# A nanobody against a cyanobacterial nucleotidyltransferase domain protein

The nanobody covers a helix and a neighboring strand on its target, a polymerase beta nucleotidyltransferase domain-containing protein from Cyanophyceae. This surface mixes hydrophobic and charged side chains. All structures and outcomes here are computed predictions, untested by experiment.

Target: MTQLTEERKQEIIAEVLAARANREQFLLEMKQRQQAGLKIAQKCASLLKEKYGVTKVVLFGSLLNYEEITPHSDPDLAVWDLPEKDYFKAIAELDNGQDFEVDLVEVQKAHPYILAAIAQGVEL

Starting nanobody: QLQLVESGGGLVQAGGSLRLSCTASGSARLMGWFRQGPGKEREFVAVINVKNSTTYYVDSVKGRFTISRDNAKNTLYLQMNSLKSEDTAVYYCAAHRGGRYSRLYWGKGTRVTVSS

The predicted pose of the binder on its target:
Amino acid sequence: MTQLTEERKQEIIAEVLAARANREQFLLEMKQRQQAGLKIAQKCASLLKEKYGVTKVVLFGSLLNYEEITPHSDPDLAVWDLPEKDYFKAIAELDNGQDFEVDLVEVQKAHPYILAAIAQGVEL
Amino acid sequence: QLQLVESGGGLVQAGGSLRLSCTASGSARLMGWFRQGPGKEREFVAVINVKNSTTYYVDSVKGRFTISRDNAKNTLYLQMNSLKSEDTAVYYCAAHRGGRYSRLYWGKGTRVTVSS
Repeated sequence: MTQLTEERKQEIIAEVLAARANREQFLLEMKQRQQAGLKIAQKCASLLKEKYGVTKVVLFGSLLNYEEITPHSDPDLAVWDLPEKDYFKAIAELDNGQDFEVDLVEVQKAHPYILAAIAQGVEL
Repeated sequence: QLQLVESGGGLVQAGGSLRLSCTASGSARLMGWFRQGPGKEREFVAVINVKNSTTYYVDSVKGRFTISRDNAKNTLYLQMNSLKSEDTAVYYCAAHRGGRYSRLYWGKGTRVTVSS
């Protein structure tokens, strides 16, 4: 059994401090992603309401819960009254390039598990 | 990832017909066509639901264009009849795989030129 040397203790302390700094930077980046995602979600909601006659938009999913946000978290939008004929056209217009892949959920077709998540969402 | 390859574009006189094809490398829930004319934004043309074959068209092509699909070949078609000069555009195949993401996958396009 190897006894801990003072040098090894200092190495462990340095590793813990680096891990804390890395976690703090990661959380800052995730908060920045959350803020950017919320801006995209609001822009999409406005487009859907103005152009497609959508009456209600709810943001739900991982962007709302800071503990669930990852570098790949994207806006999930539930929509009311989007005409079925317009769905394909609408998702093409929500394509904002490369940073976010917006998921558009038609409430009338949503699985019950998705409806529960929508109920905990934020109306935009 | 889903790859889409269009073919069948070309030069045709007004009143003529063309059939566009798009072969997909994998499965999709919705497949359809967009087009972009000179100096214009890309616009929706037609879509088909792969599962139940429900179709929708932009008003300007109803009665003239027919979207269809061969499930065995994983190939989407657009039959374009009674072509008009305003139908001149690059036609893009697009597909939605379904699931969590609403992203469309896009082909590189095939050019259709309708001469008067």

Numbering is sequential along each chain, not by an antibody scheme. Initially, binder L30, F34, F44, V47, A94 and L104 surround target F88 on the helix, while the CDR3 loop reaches the strand. Each mutant alters the working design, the best nanobody so far.

## Mutant 1

Problem: What does S102→V do in CDR3?

Solution: It is expected to give a stronger binder and becomes the working design. Serine hydrogen-bonds to target D103 and the L104 backbone. Valine instead nestles among target I91, L94, V102 and L104, pairing backbones with target V102. Binder R100 also gains a salt bridge to target D103 and a backbone bond to target L104. Burying a nonpolar side chain probably seats the loop against the strand.

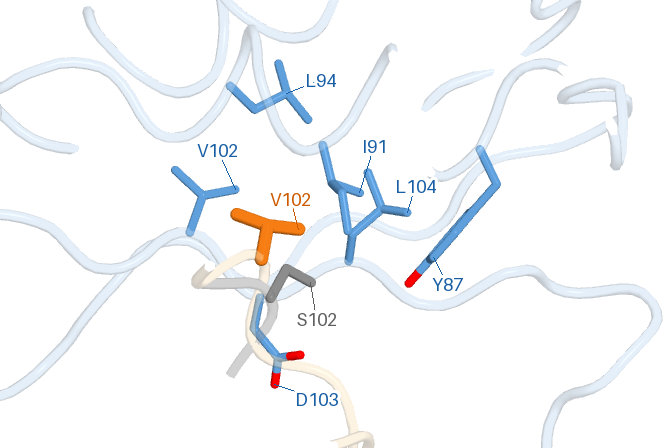
S102→V near target I91, L94 and L104, with the old side chain gray, the new one orange and target residues blue. Dashes in these pictures mark polar contacts in a single prediction; the discussion ignores those that don't recur across predictions.

## Mutant 2

Problem: How does R100→Y + Y101→G + L104→R fare in CDR3?

Solution: A much weaker binder is expected, with no reliable placement. Binder L104 ordinarily covers target F88, I91 and A92, where a charge may be unwelcome, but the substitutions' effects cannot be separated.

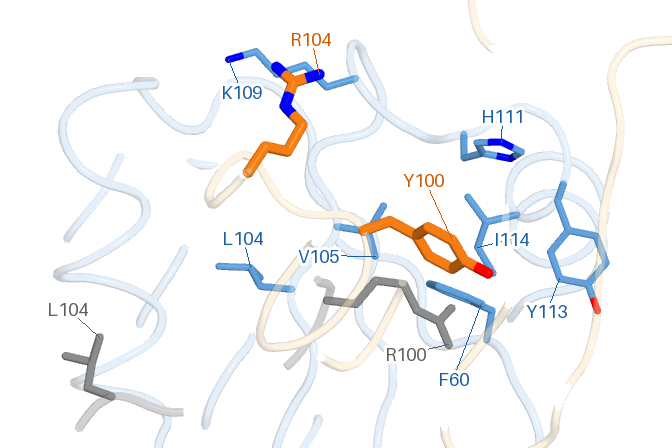
R100→Y + L104→R, shown with target L104, V105 and I114.

## Mutant 3

Problem: What follows from M31→L + Y56→H + V102→Y?

Solution: This mutant is expected to bind far more weakly, and its pose is uncertain. Beforehand, M31 grazes target F88, Y56 meets target E84 and K85, and binder V102 fills a hydrophobic patch. Tyrosine might overcrowd that patch, though any of the three could be responsible.

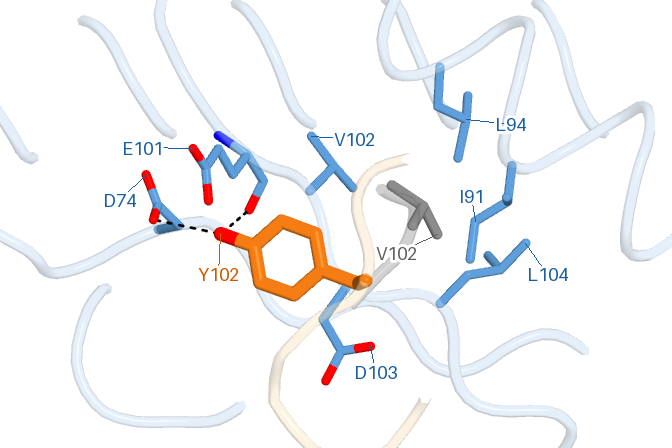
V102→Y with target I91, L94 and V102.

## Mutant 4

Problem: What happens with G32→I, just after CDR1?

Solution: Expect a much weaker binder. Glycine lies at the edge of contact with target F88, and the mutant finds no dependable pose. A branched side chain may take space that the ring needs.

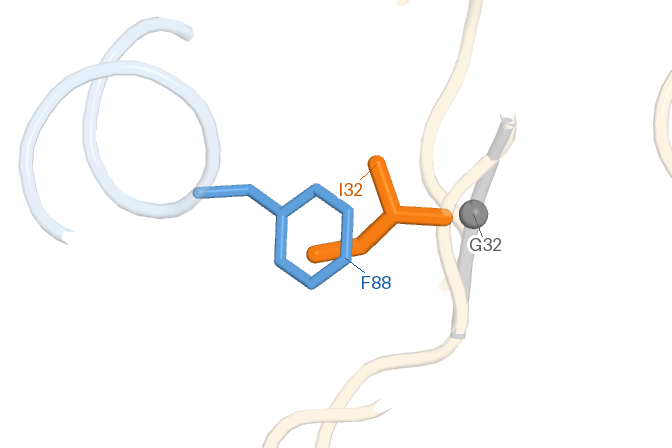
G32→I beside target F88, overlaid on the earlier design's pose.

## Mutant 5

Problem: How does A94→Y + H96→W + L104→M fare at the base of CDR3?

Solution: Predicted binding is far weaker, with no trustworthy arrangement. A94 originally touches target F88, H96 touches target I91, and binder L104 touches both. Two larger rings plausibly crowd the helix, though neither is tested alone.

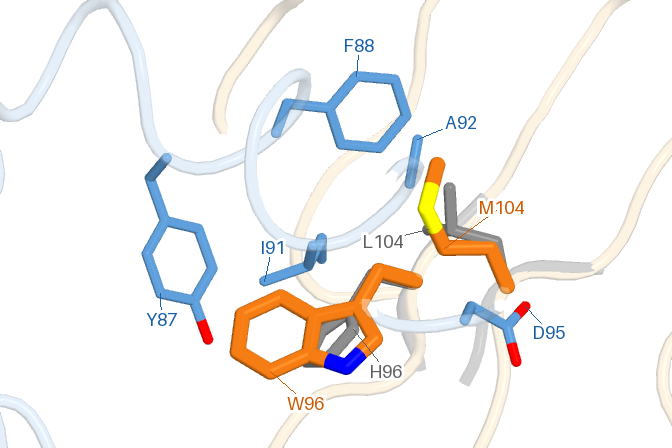
H96→W + L104→M near target F88, I91 and A92, overlaid on the earlier design's pose.

## Mutant 6

Problem: What does V47→L do beside CDR2?

Solution: It is expected to make a weaker binder. Leucine keeps valine's contact with target F88 and adds K85, but binder R100 loses its bonds to target D103 and L104. Gains on the helix may come at the strand's expense.

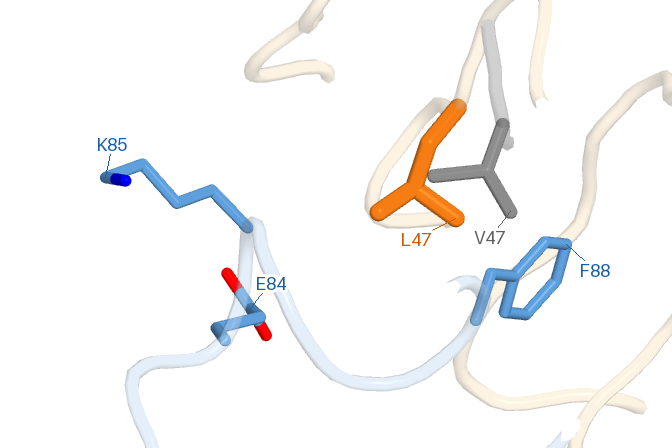
V47→L with target E84, K85 and F88.

## Mutant 7

Problem: What is the effect of H96→I in CDR3?

Solution: A weaker binder is expected. The side chain leaves target I91 for Y87 and F88. Binder R29 gains salt bridges to target E84 and E106, but R100 again loses its strand bonds, suggesting an unfavorable shift across the surface.

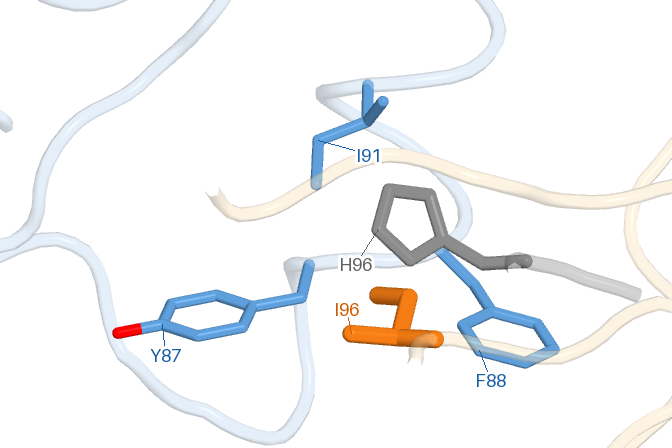
H96→I with target Y87, F88 and I91.

## Mutant 8

Problem: How does G32→R fare?

Solution: It is expected to be a far weaker binder and cannot be placed with confidence. Arginine and isoleucine differ chemically yet fare alike, suggesting too little room beside target F88.

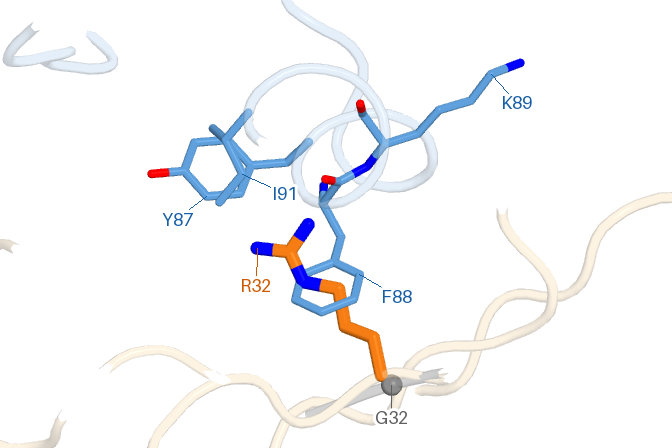
G32→R near target F88 and I91, overlaid on the earlier design's pose.

## Mutant 9

Problem: What does L30→I do in CDR1?

Solution: The prediction is a much weaker binder with no settled pose. Leucine rests against target Y87 and F88. Isoleucine has the same size but branches nearer the backbone, so shape probably matters.

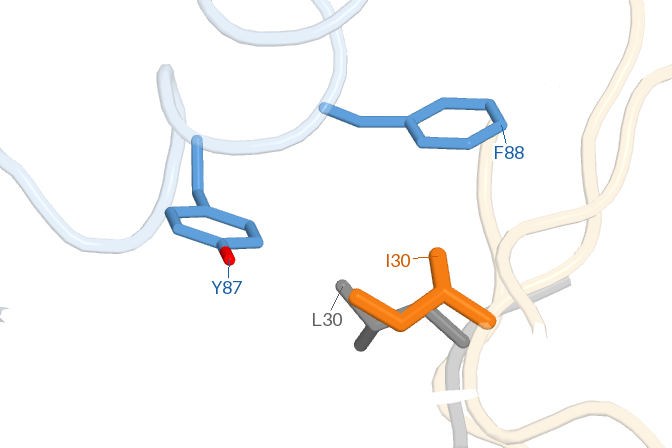
L30→I with target Y87 and F88.

## Mutant 10

Problem: What follows from H96→A?

Solution: Binding is expected to weaken greatly, and the placement is unreliable. Alanine is probably too short to replace histidine's ring against target I91.

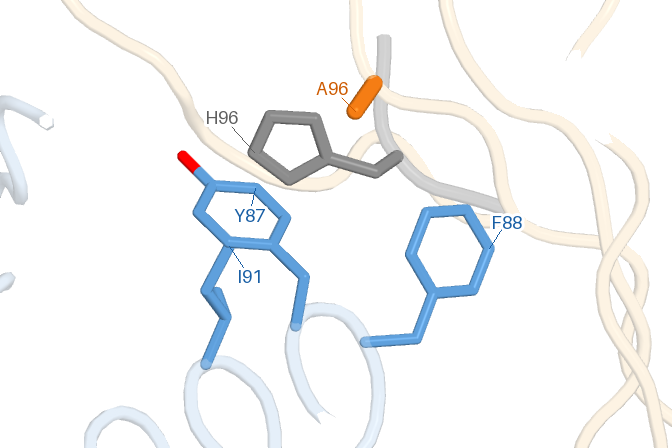
H96→A with target Y87, F88 and I91.

## Mutant 11

Problem: How does L30→V compare with the working design?

Solution: It is expected to be a much weaker binder, without a credible pose. Valine branches early, like isoleucine, and may lack leucine's reach toward target Y87 and F88.

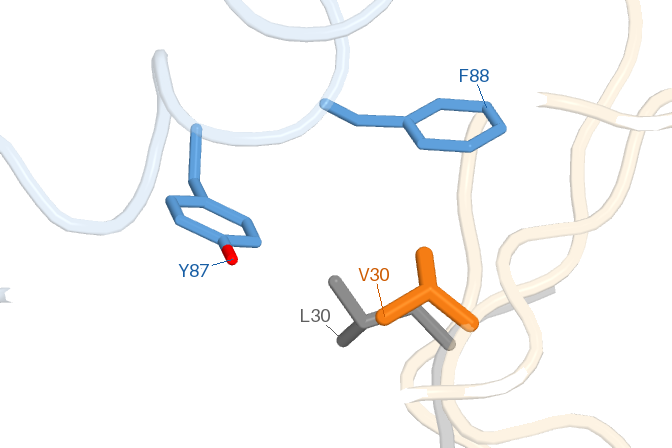
L30→V with target Y87 and F88.

## Mutant 12

Problem: What happens with V47→Y?

Solution: A stronger binder is expected, and Y47 joins V102 in the working design. Tyrosine retains the contact with target F88 and adds a hydrogen bond to the target E84 backbone. Leucine has no hydroxyl for such a bond, which may explain their opposite outcomes.

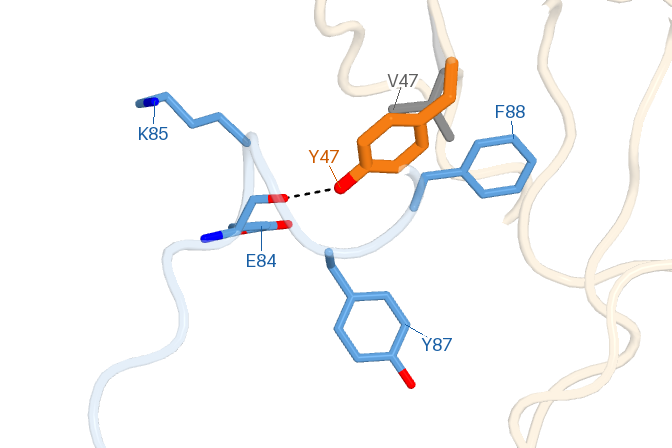
V47→Y with target E84 and F88.

## Mutant 13

Problem: What does Y56→E do at the end of CDR2?

Solution: Expect a far weaker binder. Glutamate forms a salt bridge with target K89 but gives up tyrosine's hydrogen bond to target E84 and its packing against E84 and K85. Binder Y47 also loses its hydrogen bond, and L30 and W106 lose contacts. The charge pair apparently cannot repay these losses.

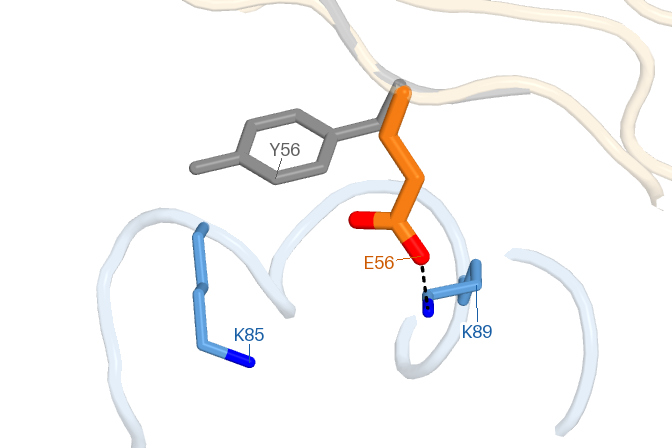
Y56→E near target K85 and K89, with the old binder overlaid on the new pose.

## Mutant 14

Problem: How does H96→F + Y101→H + R103→N fare in CDR3?

Solution: It is expected to be a weaker binder. F96 still touches target I91, and H101 adds a hydrogen bond to target E101. However, R103's salt bridge to that glutamate disappears, and binder W106 leaves target A92. These losses may dominate, though no substitution is isolated.

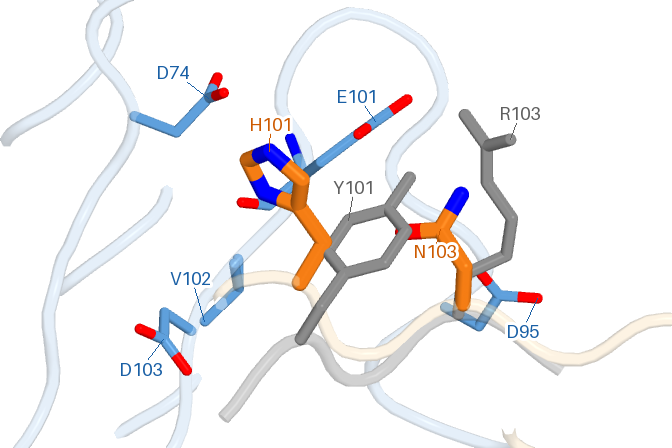
Y101→H + R103→N with target D95 and E101.

## Mutant 15

Problem: What follows from A95→L + R100→H + L104→F?

Solution: A much weaker binder is expected. H100 keeps the backbone bond to target L104 but loses arginine's salt bridges to target D76 and D103 and its contact with V105. F104 preserves leucine's contacts, while L95 makes no lasting contact where alanine brushes target F88. The losses at position 100 may contribute, but contacts do not fully explain so large a drop.

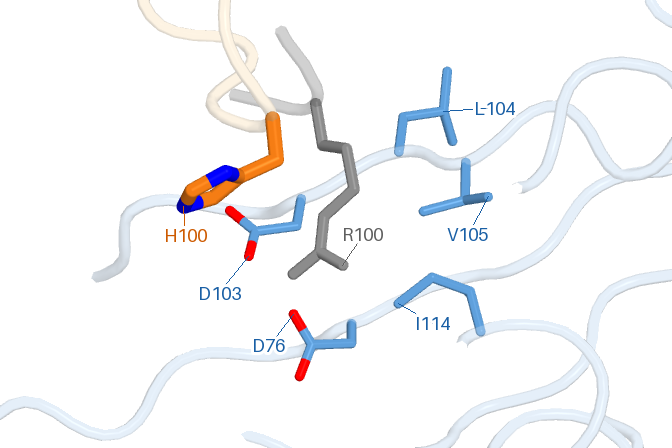
R100→H with target D76, D103 and V105.

## Mutant 16

Problem: What is the effect of R97→Q + R100→Y + Y101→S?

Solution: This is expected to be a stronger binder, and all three substitutions are kept. Y100 gives up the salt bridges, retains the backbone bond and extends its packing from target D103 and V105 to I114. Where Y101 only leans on target E101, serine hydrogen-bonds to it, and its backbone bonds to target D103. Position 97 has no consistent contact either way, and binder V102 loses touch with target L104. The new packing and bonds plausibly outweigh the losses, but credit belongs to the set. Y100 also appears in mutant 2, suggesting that its companions or context cause that setback.

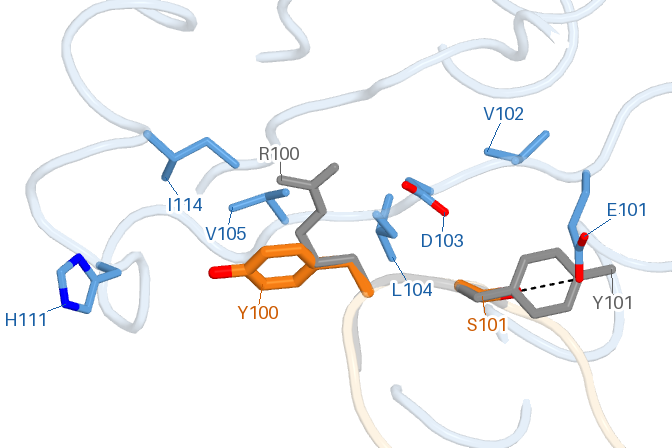
R100→Y + Y101→S with target E101, D103, V105 and I114.

## What this target wants

The best design carries V47→Y + R97→Q + R100→Y + Y101→S + S102→V. It is expected to be a far stronger binder than the start, with a confidently predicted interface.

Final nanobody: QLQLVESGGGLVQAGGSLRLSCTASGSARLMGWFRQGPGKEREFVAYINVKNSTTYYVDSVKGRFTISRDNAKNTLYLQMNSLKSEDTAVYYCAAHQGGYSVRLYWGKGTRVTVSS

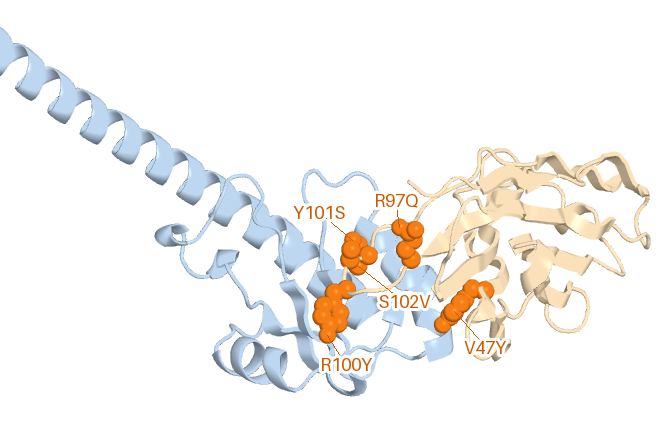
The final complex, with the target pale blue, the binder pale orange and side chains that differ from the start as orange spheres.

On the helix, the predictions favor a close-fitting, largely hydrophobic cradle for target F88, I91 and A92, formed by binder L30, F34, F44, A94, H96, L104 and W106. Binder tyrosines 47 and 56 combine packing with hydrogen bonds to target E84.

Along the strand, they favor backbone pairing supported by a compact nonpolar residue at binder position 102, tyrosine at 100 together with serine at 101, and R103 facing target E101.

They disfavor bulk at binder position 32, early branching at 30, aliphatic replacements for H96, leucine at 47 and glutamate at 56. A new contact is unlikely to help if it costs the backbone pairing with the strand.